The target was a universal stress protein from Halobacteria. Its binding site spanned a strand, the helices beside it and a long loop, mixing exposed nonpolar side chains with several glutamates.

Target sequence: MHFLVATDGSTESEEALEHAIDLAAAAGARLTVVNAVQPRIRSGGLEPTRSLSDAERRLIVENVEEAEARGEAILERAAETVSEAGVDVDTELLYGSPVETIVEYADPDVHDVLVVGHRGLSGRAESLLGSTASELIRRAPVPVTVVR

Starting design, a helical minibinder of 89 residues: MEEDEEEKREKRRKELRKKYKRLLRFLDFLSKQLDDEDDIARVEQLKRFIEELLKSEPDEEDPDEEEIYNDLKEKALEILLESFRRKLQ

Modelled complex:
Amino acid sequence: MHFLVATDGSTESEEALEHAIDLAAAAGARLTVVNAVQPRIRSGGLEPTRSLSDAERRLIVENVEEAEARGEAILERAAETVSEAGVDVDTELLYGSPVETIVEYADPDVHDVLVVGHRGLSGRAESLLGSTASELIRRAPVPVTVVR
Amino acid sequence: MEEDEEEKREKRRKELRKKYKRLLRFLDFLSKQLDDEDDIARVEQLKRFIEELLKSEPDEEDPDEEEIYNDLKEKALEILLESFRRKLQ
């Protein structure tokens, strides 16, 4: 069995990961942990000029590298937690919006279930998996488990 | 002892394949940011090159492999940056 877990490093996604570890250990399943990054690569807010400056070029490259580094750090921490529990783990960094990339990545021939965190009842709308969790339930090609 | 070395080589091959597959996902993301068909074609050309590398099964540790990966990623970023420069004109 093979479980897919989406994480953004938030408390909600960490709780979902811990639940997925418990399920995987009990089932003898392996985990793949994914994180979606969306590097800022637009030059919005720049004054029109005849050329792209070296500073603007460096900023775009730095934005890509920073987004990748944040995602890799999240995945590295998740992998350590899964491995410490004795569960086989892989990580994958995805590029683009969370819903679109996770739906594209999830494969019913490979993954038995997708595990995601929920949005809290506090009324905060800025969870990776708040409206994301709702869309994944509707669109994912595999069963979805939402951890509260 | 030779089994230990064989396991290390296989682990390196798997890690390298994972890096190239990640680069393919990055190239897909970049392609979605481009409007010009010539720029999109250049990204698709890089993707086909990486796909051929994955088919050829690089099975030897080669110091040039890390340089090739870095060169491909830099080429992809340069395509994006050139696209921005043209839009400013």

Nothing was measured in the laboratory; all structures and outcomes described here were computed predictions.

At the start, the binder's first helix placed Lys18, Arg22 and Arg25 along the target strand from Thr91 to Tyr95, while its Phe26 and Phe29 both met target Tyr95. Its third helix paired Lys73 with target Glu68 and set Leu80, Leu81, Phe84 and Arg85 against the region around target Ile41, Leu52 and Ile60. Each candidate was made from the best design so far, the baseline, and compared with it.

With p.Phe26Tyr + p.Phe29Asn + p.Phe84Asn, predicted affinity fell far below that of the starting design. Binder Phe26 had rested on target Val64 and Tyr95, Phe29 on target Pro39, Ile41, Tyr95 and Gly96, and Phe84 on target Ile41, Arg42 and Ile60. The candidate could not be placed reliably, so its contacts were unknown. Making all these positions more polar probably removed much of the incentive to bury them.

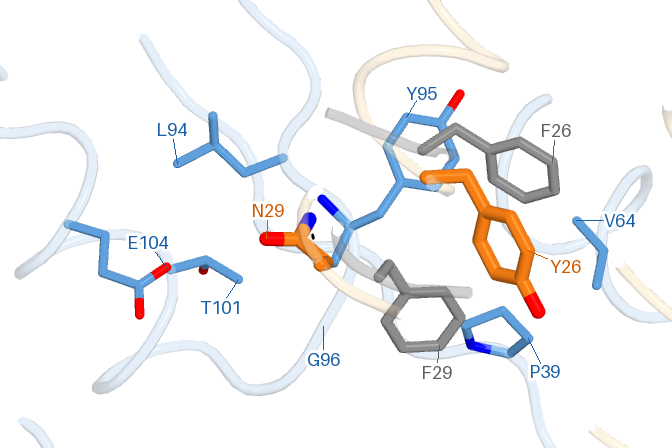
Binder p.Phe29Asn and p.Phe26Tyr near target Pro39, Val64 and Tyr95, with old side chains gray, new ones orange and target residues blue. These views use one predicted model apiece and draw its polar contacts as dashes; the text follows the consensus of the predictions, so the two can differ.

For p.Phe84Ile + p.Arg85Asp, the computed outcome was a gain in binding. Binder Ile84 kept the contact with target Ile60 and traded target Ile41 and Arg42 for Leu52. Where binder Arg85 had only leaned on target Leu52, Asp85 also hydrogen-bonded to its backbone, touched target Ser51 and formed a salt bridge with target Arg57. Binder Leu88 newly reached target Pro48. A carboxylate plausibly suited a spot offering both a backbone amide and a positive charge, although neither substitution was tested alone. Both entered the baseline.

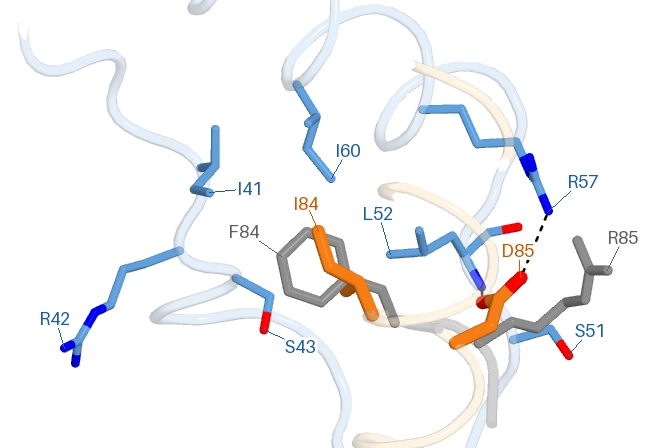
Binder p.Phe84Ile and p.Arg85Asp with target Ile41, Ser51, Leu52, Arg57 and Ile60.

In the p.Arg25Glu + p.Phe26Leu mutant, modelled binding was greatly diminished. Binder Arg25 had lain across target Leu94 and Tyr95, with a salt bridge to Glu92 and a hydrogen bond to the Leu93 backbone. Glu25 retained only target Tyr95, as did Leu26, which lost target Val64. Binder Leu88 picked up target Arg50. Reversing a charge beside a target glutamate was a likely cost, and the pair was discarded.

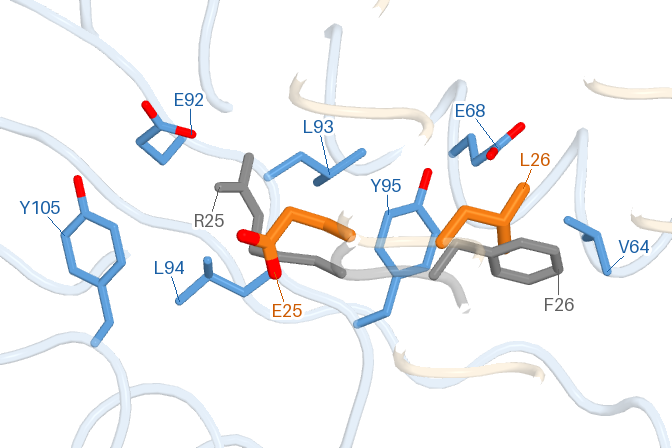
Binder p.Arg25Glu and p.Phe26Leu with target Val64, Glu92, Leu94 and Tyr95.

Given p.Arg22Lys + p.Lys73Tyr + p.Leu81Ala, the binder was predicted to hold the target more loosely. Binder Lys22 preserved the arginine's contacts, including the salt bridge to target Glu72. Binder Tyr73 replaced the salt bridge to target Glu68 with a hydrogen bond and packing, and the short Ala81 no longer reached target Ile60. Binder Asp85 also slipped from target Ser51 and Leu52 onto Arg57, while binder Asp28 approached the like charge of target Glu104. Any of these changes could have contributed, and the baseline stayed.

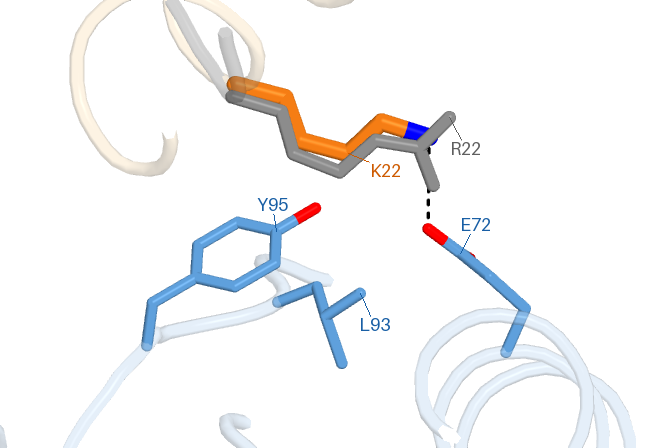
Binder p.Arg22Lys with target Glu72, Leu93 and Tyr95.

The p.Phe26Leu + p.Glu61Thr + p.Leu81Ile variant was expected to bind about as tightly as the baseline. Binder Ile81 met target Arg57 and Ile60 just as leucine had, consistent with their similar size and greasiness. Binder Leu26 again touched target Tyr95 but not Val64, and binder loop position 61 had no lasting contact before or after. Binder Ile84 and Leu88 let go of target Ile60 and Pro48, respectively. The candidate was not kept, but its tolerance of Leu26 pointed to p.Arg25Glu as the likelier cause of the earlier large loss.

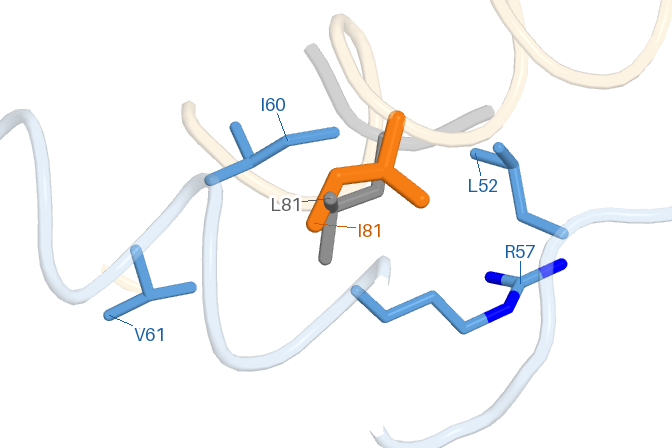
Binder p.Leu81Ile with target Leu52, Arg57, Ile60 and Val61.

Following p.Phe26Leu + p.Val43Met + p.Ala76Gly, predicted affinity increased over the baseline. This time binder Leu26 reached both target Val64 and Tyr95, as phenylalanine had. Binder positions 43, in the second helix, and 76, in the third, made no persistent target contact in either form. Binder Leu88 gained target Ser51, while binder Ile84 lost target Ile60. These contacts did not explain the gain, though a shift in how the binder's helices packed together was possible. All three substitutions were carried forward.

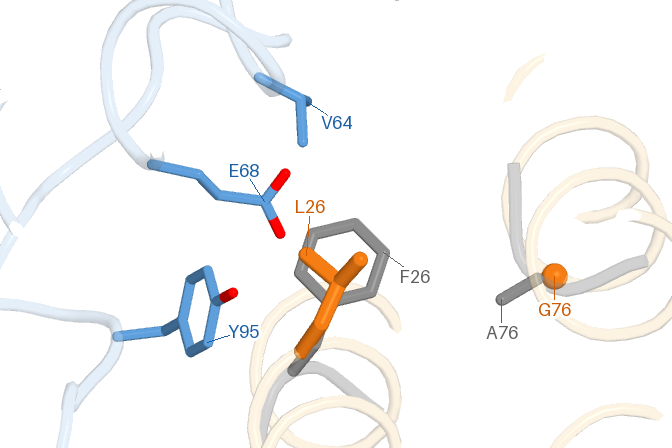
Binder p.Phe26Leu and p.Ala76Gly with target Val64, Glu68 and Tyr95.

Against this new baseline, the computed outcome for p.Leu80Ala + p.Leu81Ile was a wash. Shortening binder Leu80 removed its contact with target Ile41, which binder Phe29 also lost, while Ile81 kept leucine's partners. Binder Ile84 moved onto target Ile41 and binder Leu77 onto target Val64, so neighbouring nonpolar side chains may have compensated. Neither substitution was retained.

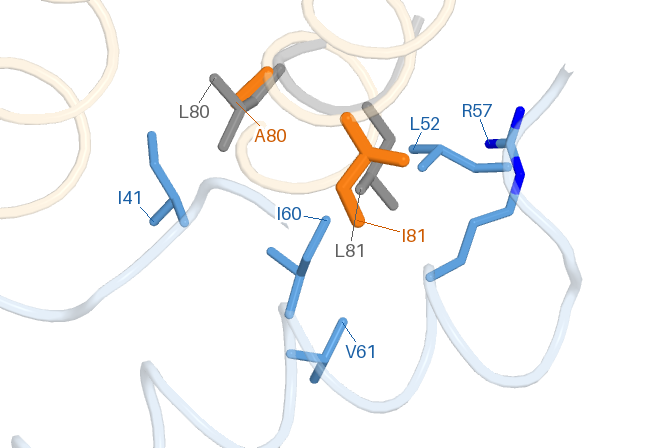
Binder p.Leu81Ile and p.Leu80Ala with target Ile41, Arg57 and Ile60.

In the p.Lys73His + p.Leu81Ile mutant, modelled binding was preserved. Binder His73 packed against target Glu68 and hydrogen-bonded to it, replacing lysine's salt bridge, and Ile81 still met target Arg57 and Ile60. Binder Leu77 gained target Val64, and binder Gln89 hydrogen-bonded to target Ser51. The salt bridge thus appeared replaceable, but the baseline remained.

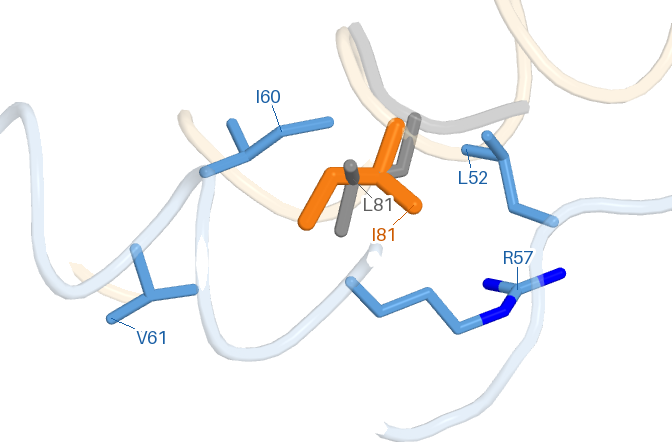
Binder p.Leu81Ile beside target Arg57, Ile60 and Val61.

With p.Asp64Glu + p.Glu78Gln + p.Leu81Ile, the binder was predicted to hold the target much as the baseline did. Positions 64 and 78 of its third helix had no stable target partner before or after, and Ile81 reproduced leucine's packing on target Arg57 and Ile60. The unchanged contacts fitted the outcome, and nothing was carried forward.

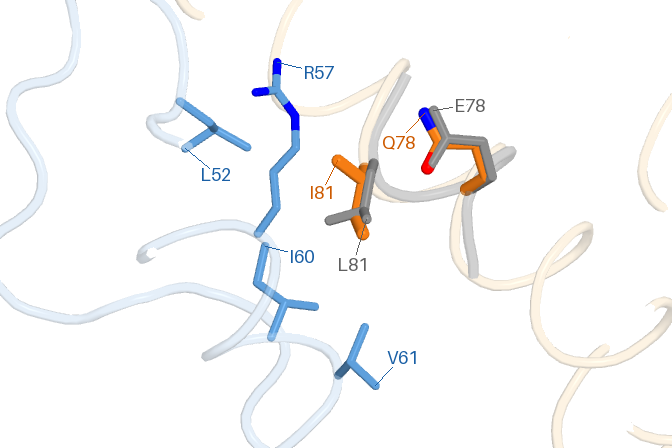
Binder p.Leu81Ile and p.Glu78Gln with target Leu52, Arg57, Ile60 and Val61.

The p.Lys18Phe + p.Arg25Phe + p.Gln33Trp variant was expected to bind far less tightly than the baseline. Binder Lys18 had hydrogen-bonded to the side chain and backbone of target Thr91, whereas Phe18 only grazed that part of the strand. Binder Phe25 lay against target Leu94, Tyr95 and Tyr105 but could not pair with Glu92. Binder Trp33 kept target Ile41 and added Arg42. Aromatic bulk apparently could not replace polar bonds along the strand, and the candidate was dropped.

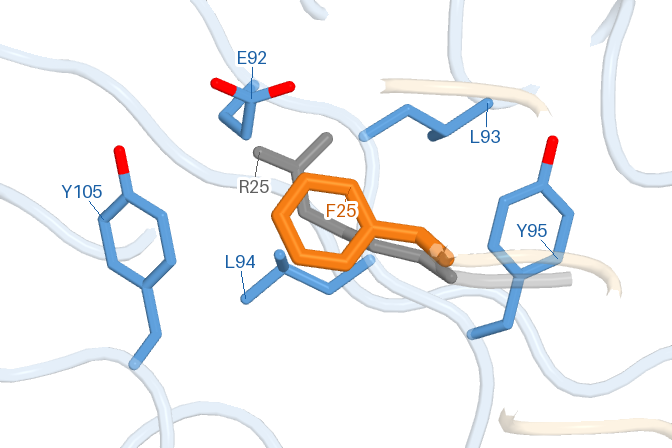
Binder p.Arg25Phe with target Glu92, Leu94, Tyr95 and Tyr105.

After p.Lys14Arg + p.Glu57Pro + p.Leu81Ile, predicted affinity was maintained. Binder positions 14, in the first helix, and 57, in a loop, remained without regular target contact, and Ile81 packed as leucine had. Binder Asp28 came near target Glu104, suggesting that this approach of like charges need not be costly. The baseline was unchanged.

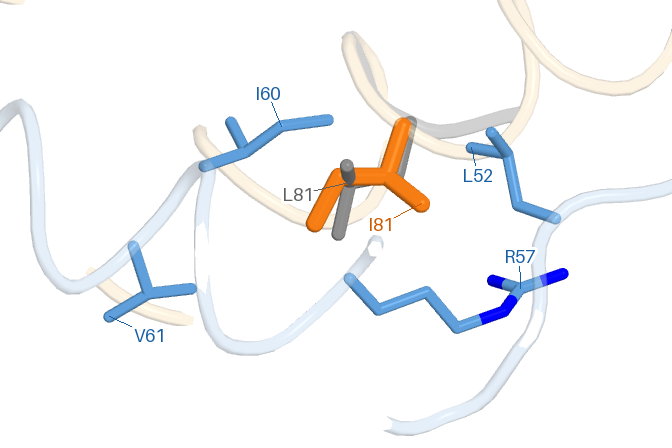
Binder p.Leu81Ile near target Leu52, Arg57 and Ile60.

The computed outcome for p.Lys19Met + p.Leu81Ile was neither gain nor loss. Although binder position 19 lay in the first helix beside Lys18, neither lysine nor methionine there engaged the target consistently. Binder Ile81 kept target Arg57 and Ile60, and binder Leu88 lost target Ser51 without evident penalty. The pair was set aside.

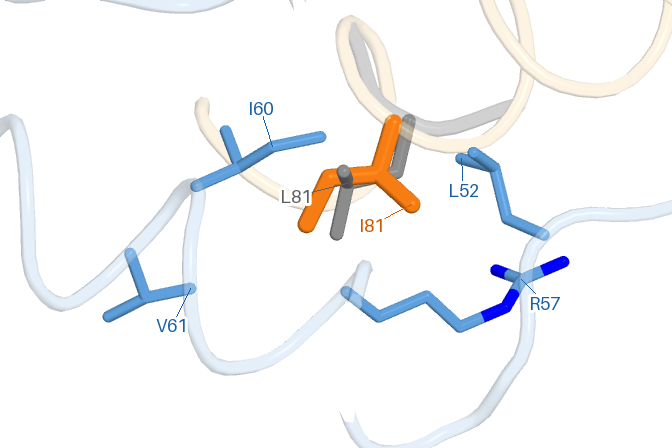
Binder p.Leu81Ile alongside target Arg57, Ile60 and Val61.

In the p.Asp62Leu + p.Lys73His + p.Leu81Ile mutant, modelled binding stayed at the baseline level. Binder loop position 62 found no lasting partner, His73 again exchanged the salt bridge to target Glu68 for a hydrogen bond and packing, and Ile81 matched leucine. Binder Lys18 added packing on target Thr91, and binder Leu77 on target Val64. Extra contacts did not by themselves make a better design, and the candidate was not adopted.

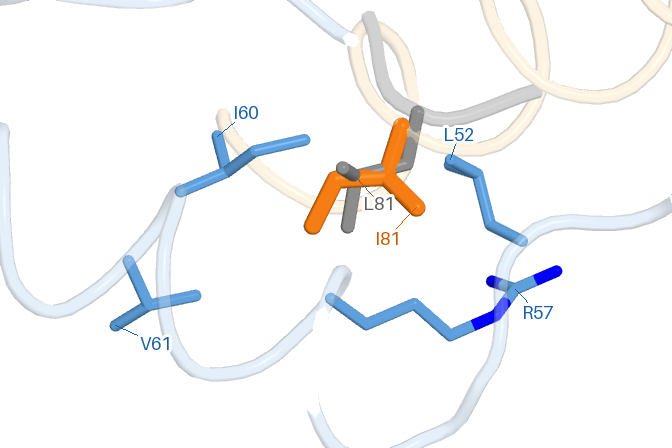
Binder p.Leu81Ile amid target Leu52, Arg57, Ile60 and Val61.

Given p.Leu34Met + p.Glu51Arg, the binder was predicted to bind about as well as the baseline, which stayed in place. Neither its loop position 34 nor position 51 in its second helix held a target contact before or after. That was probably why even a charge reversal made little difference.

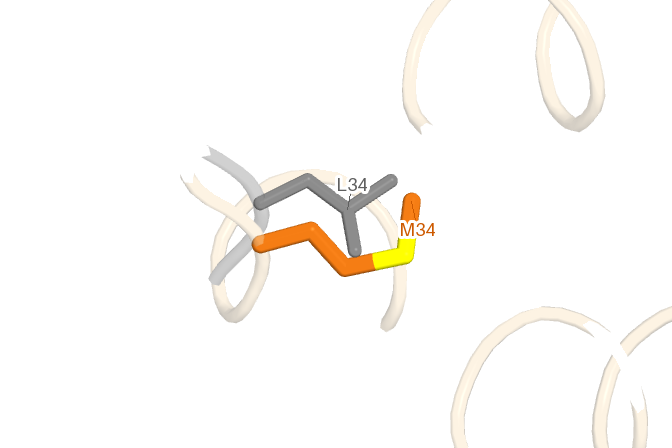
Binder p.Leu34Met, with no target residue near enough to be drawn.

The p.Lys14Arg + p.Asp85Glu variant was expected to bind about as tightly as the baseline. Binder Glu85 kept the contact with target Ser51, the hydrogen bond to the Leu52 backbone and the salt bridge with Arg57, and added packing on Leu52. Binder Arg14 stayed unengaged, Leu88 lost target Ser51, and Asp28 neared target Glu104. The carboxylate seemed to matter more than the length of its side chain. Neither substitution was kept.

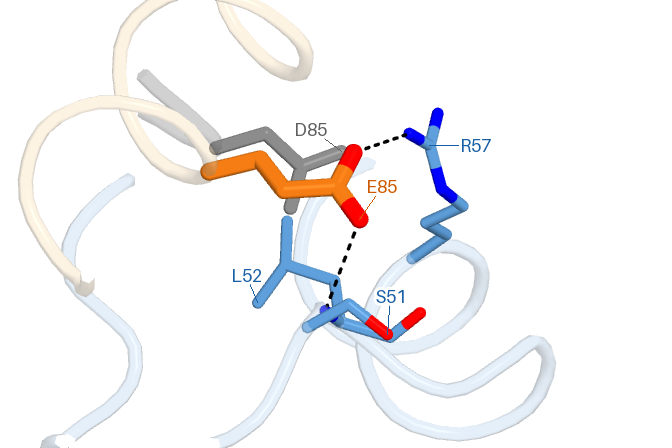
Binder p.Asp85Glu with target Ser51, Leu52 and Arg57.

Following p.Arg25Val + p.Leu26Lys + p.Asp85Glu, predicted affinity decreased sharply. Short, uncharged binder Val25 lost target Glu92 and Leu94, keeping only Tyr95. Binder Lys26 also kept target Tyr95 but left Val64 for a salt bridge with Glu68, possibly displacing binder Lys73, whose own bridge disappeared. Binder Arg22 lost target Leu93, and Glu85 kept target Ser51 and Arg57 but lacked the backbone hydrogen bond. Since Glu85 had been tolerated before, the first-helix substitutions were the likelier cause. The candidate was rejected.

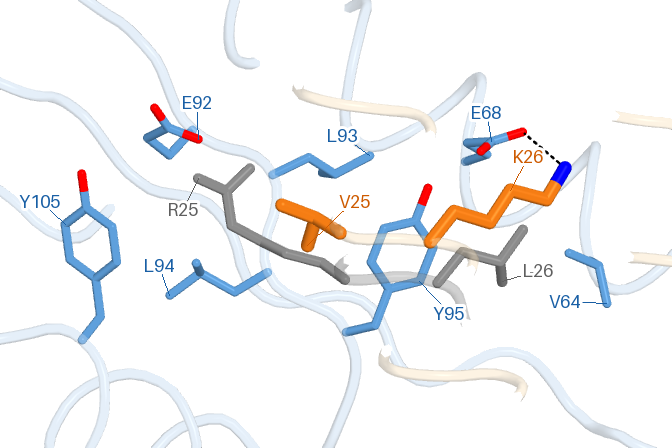
Binder p.Arg25Val and p.Leu26Lys with target Val64, Glu68, Glu92 and Tyr95.

The best design overall carried p.Phe26Leu + p.Val43Met + p.Ala76Gly + p.Phe84Ile + p.Arg85Asp. It was predicted to bind better than the starting design, and its interface was modelled with confidence.

Final sequence: MEEDEEEKREKRRKELRKKYKRLLRLLDFLSKQLDDEDDIARMEQLKRFIEELLKSEPDEEDPDEEEIYNDLKEKGLEILLESIDRKLQ

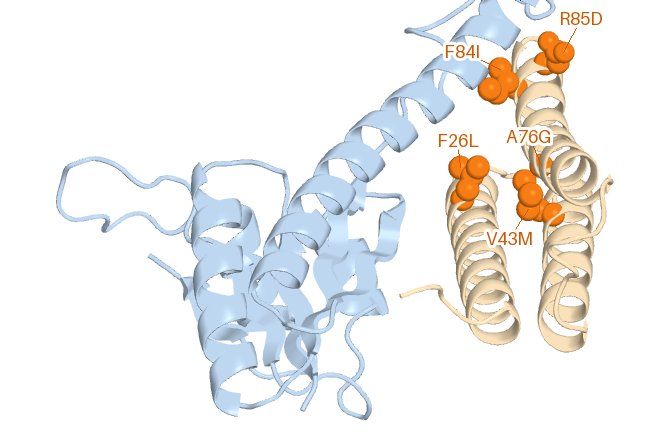
The whole final complex, with the target pale blue, the binder pale orange and side chains that differ from the start as orange spheres.

Along the target strand, the predictions favored long, positive binder side chains: Lys18 at target Thr91, Arg22 at target Glu72 and especially Arg25 at target Glu92, with binder Lys32 pairing with target Glu104 nearby. Every candidate that replaced Arg25 fared far worse, though each carried other substitutions. Around target Ile41, Val64 and Tyr95, they favored nonpolar cover from leucine or phenylalanine at binder position 26 and phenylalanine at 29.

On the binder's third helix, the predictions accepted lysine or histidine at 73 opposite target Glu68, and leucine or isoleucine at 81, long enough to reach target Ile60. They favored isoleucine at 84 together with an acid at 85, able to engage both target Arg57 and the Leu52 backbone, with binder Leu88 lying along the same target loop. Judged from combined substitutions, the things to avoid were polar residues at the nonpolar positions, alanine at 81, and acidic, short or aromatic replacements for the positive side chains facing the strand.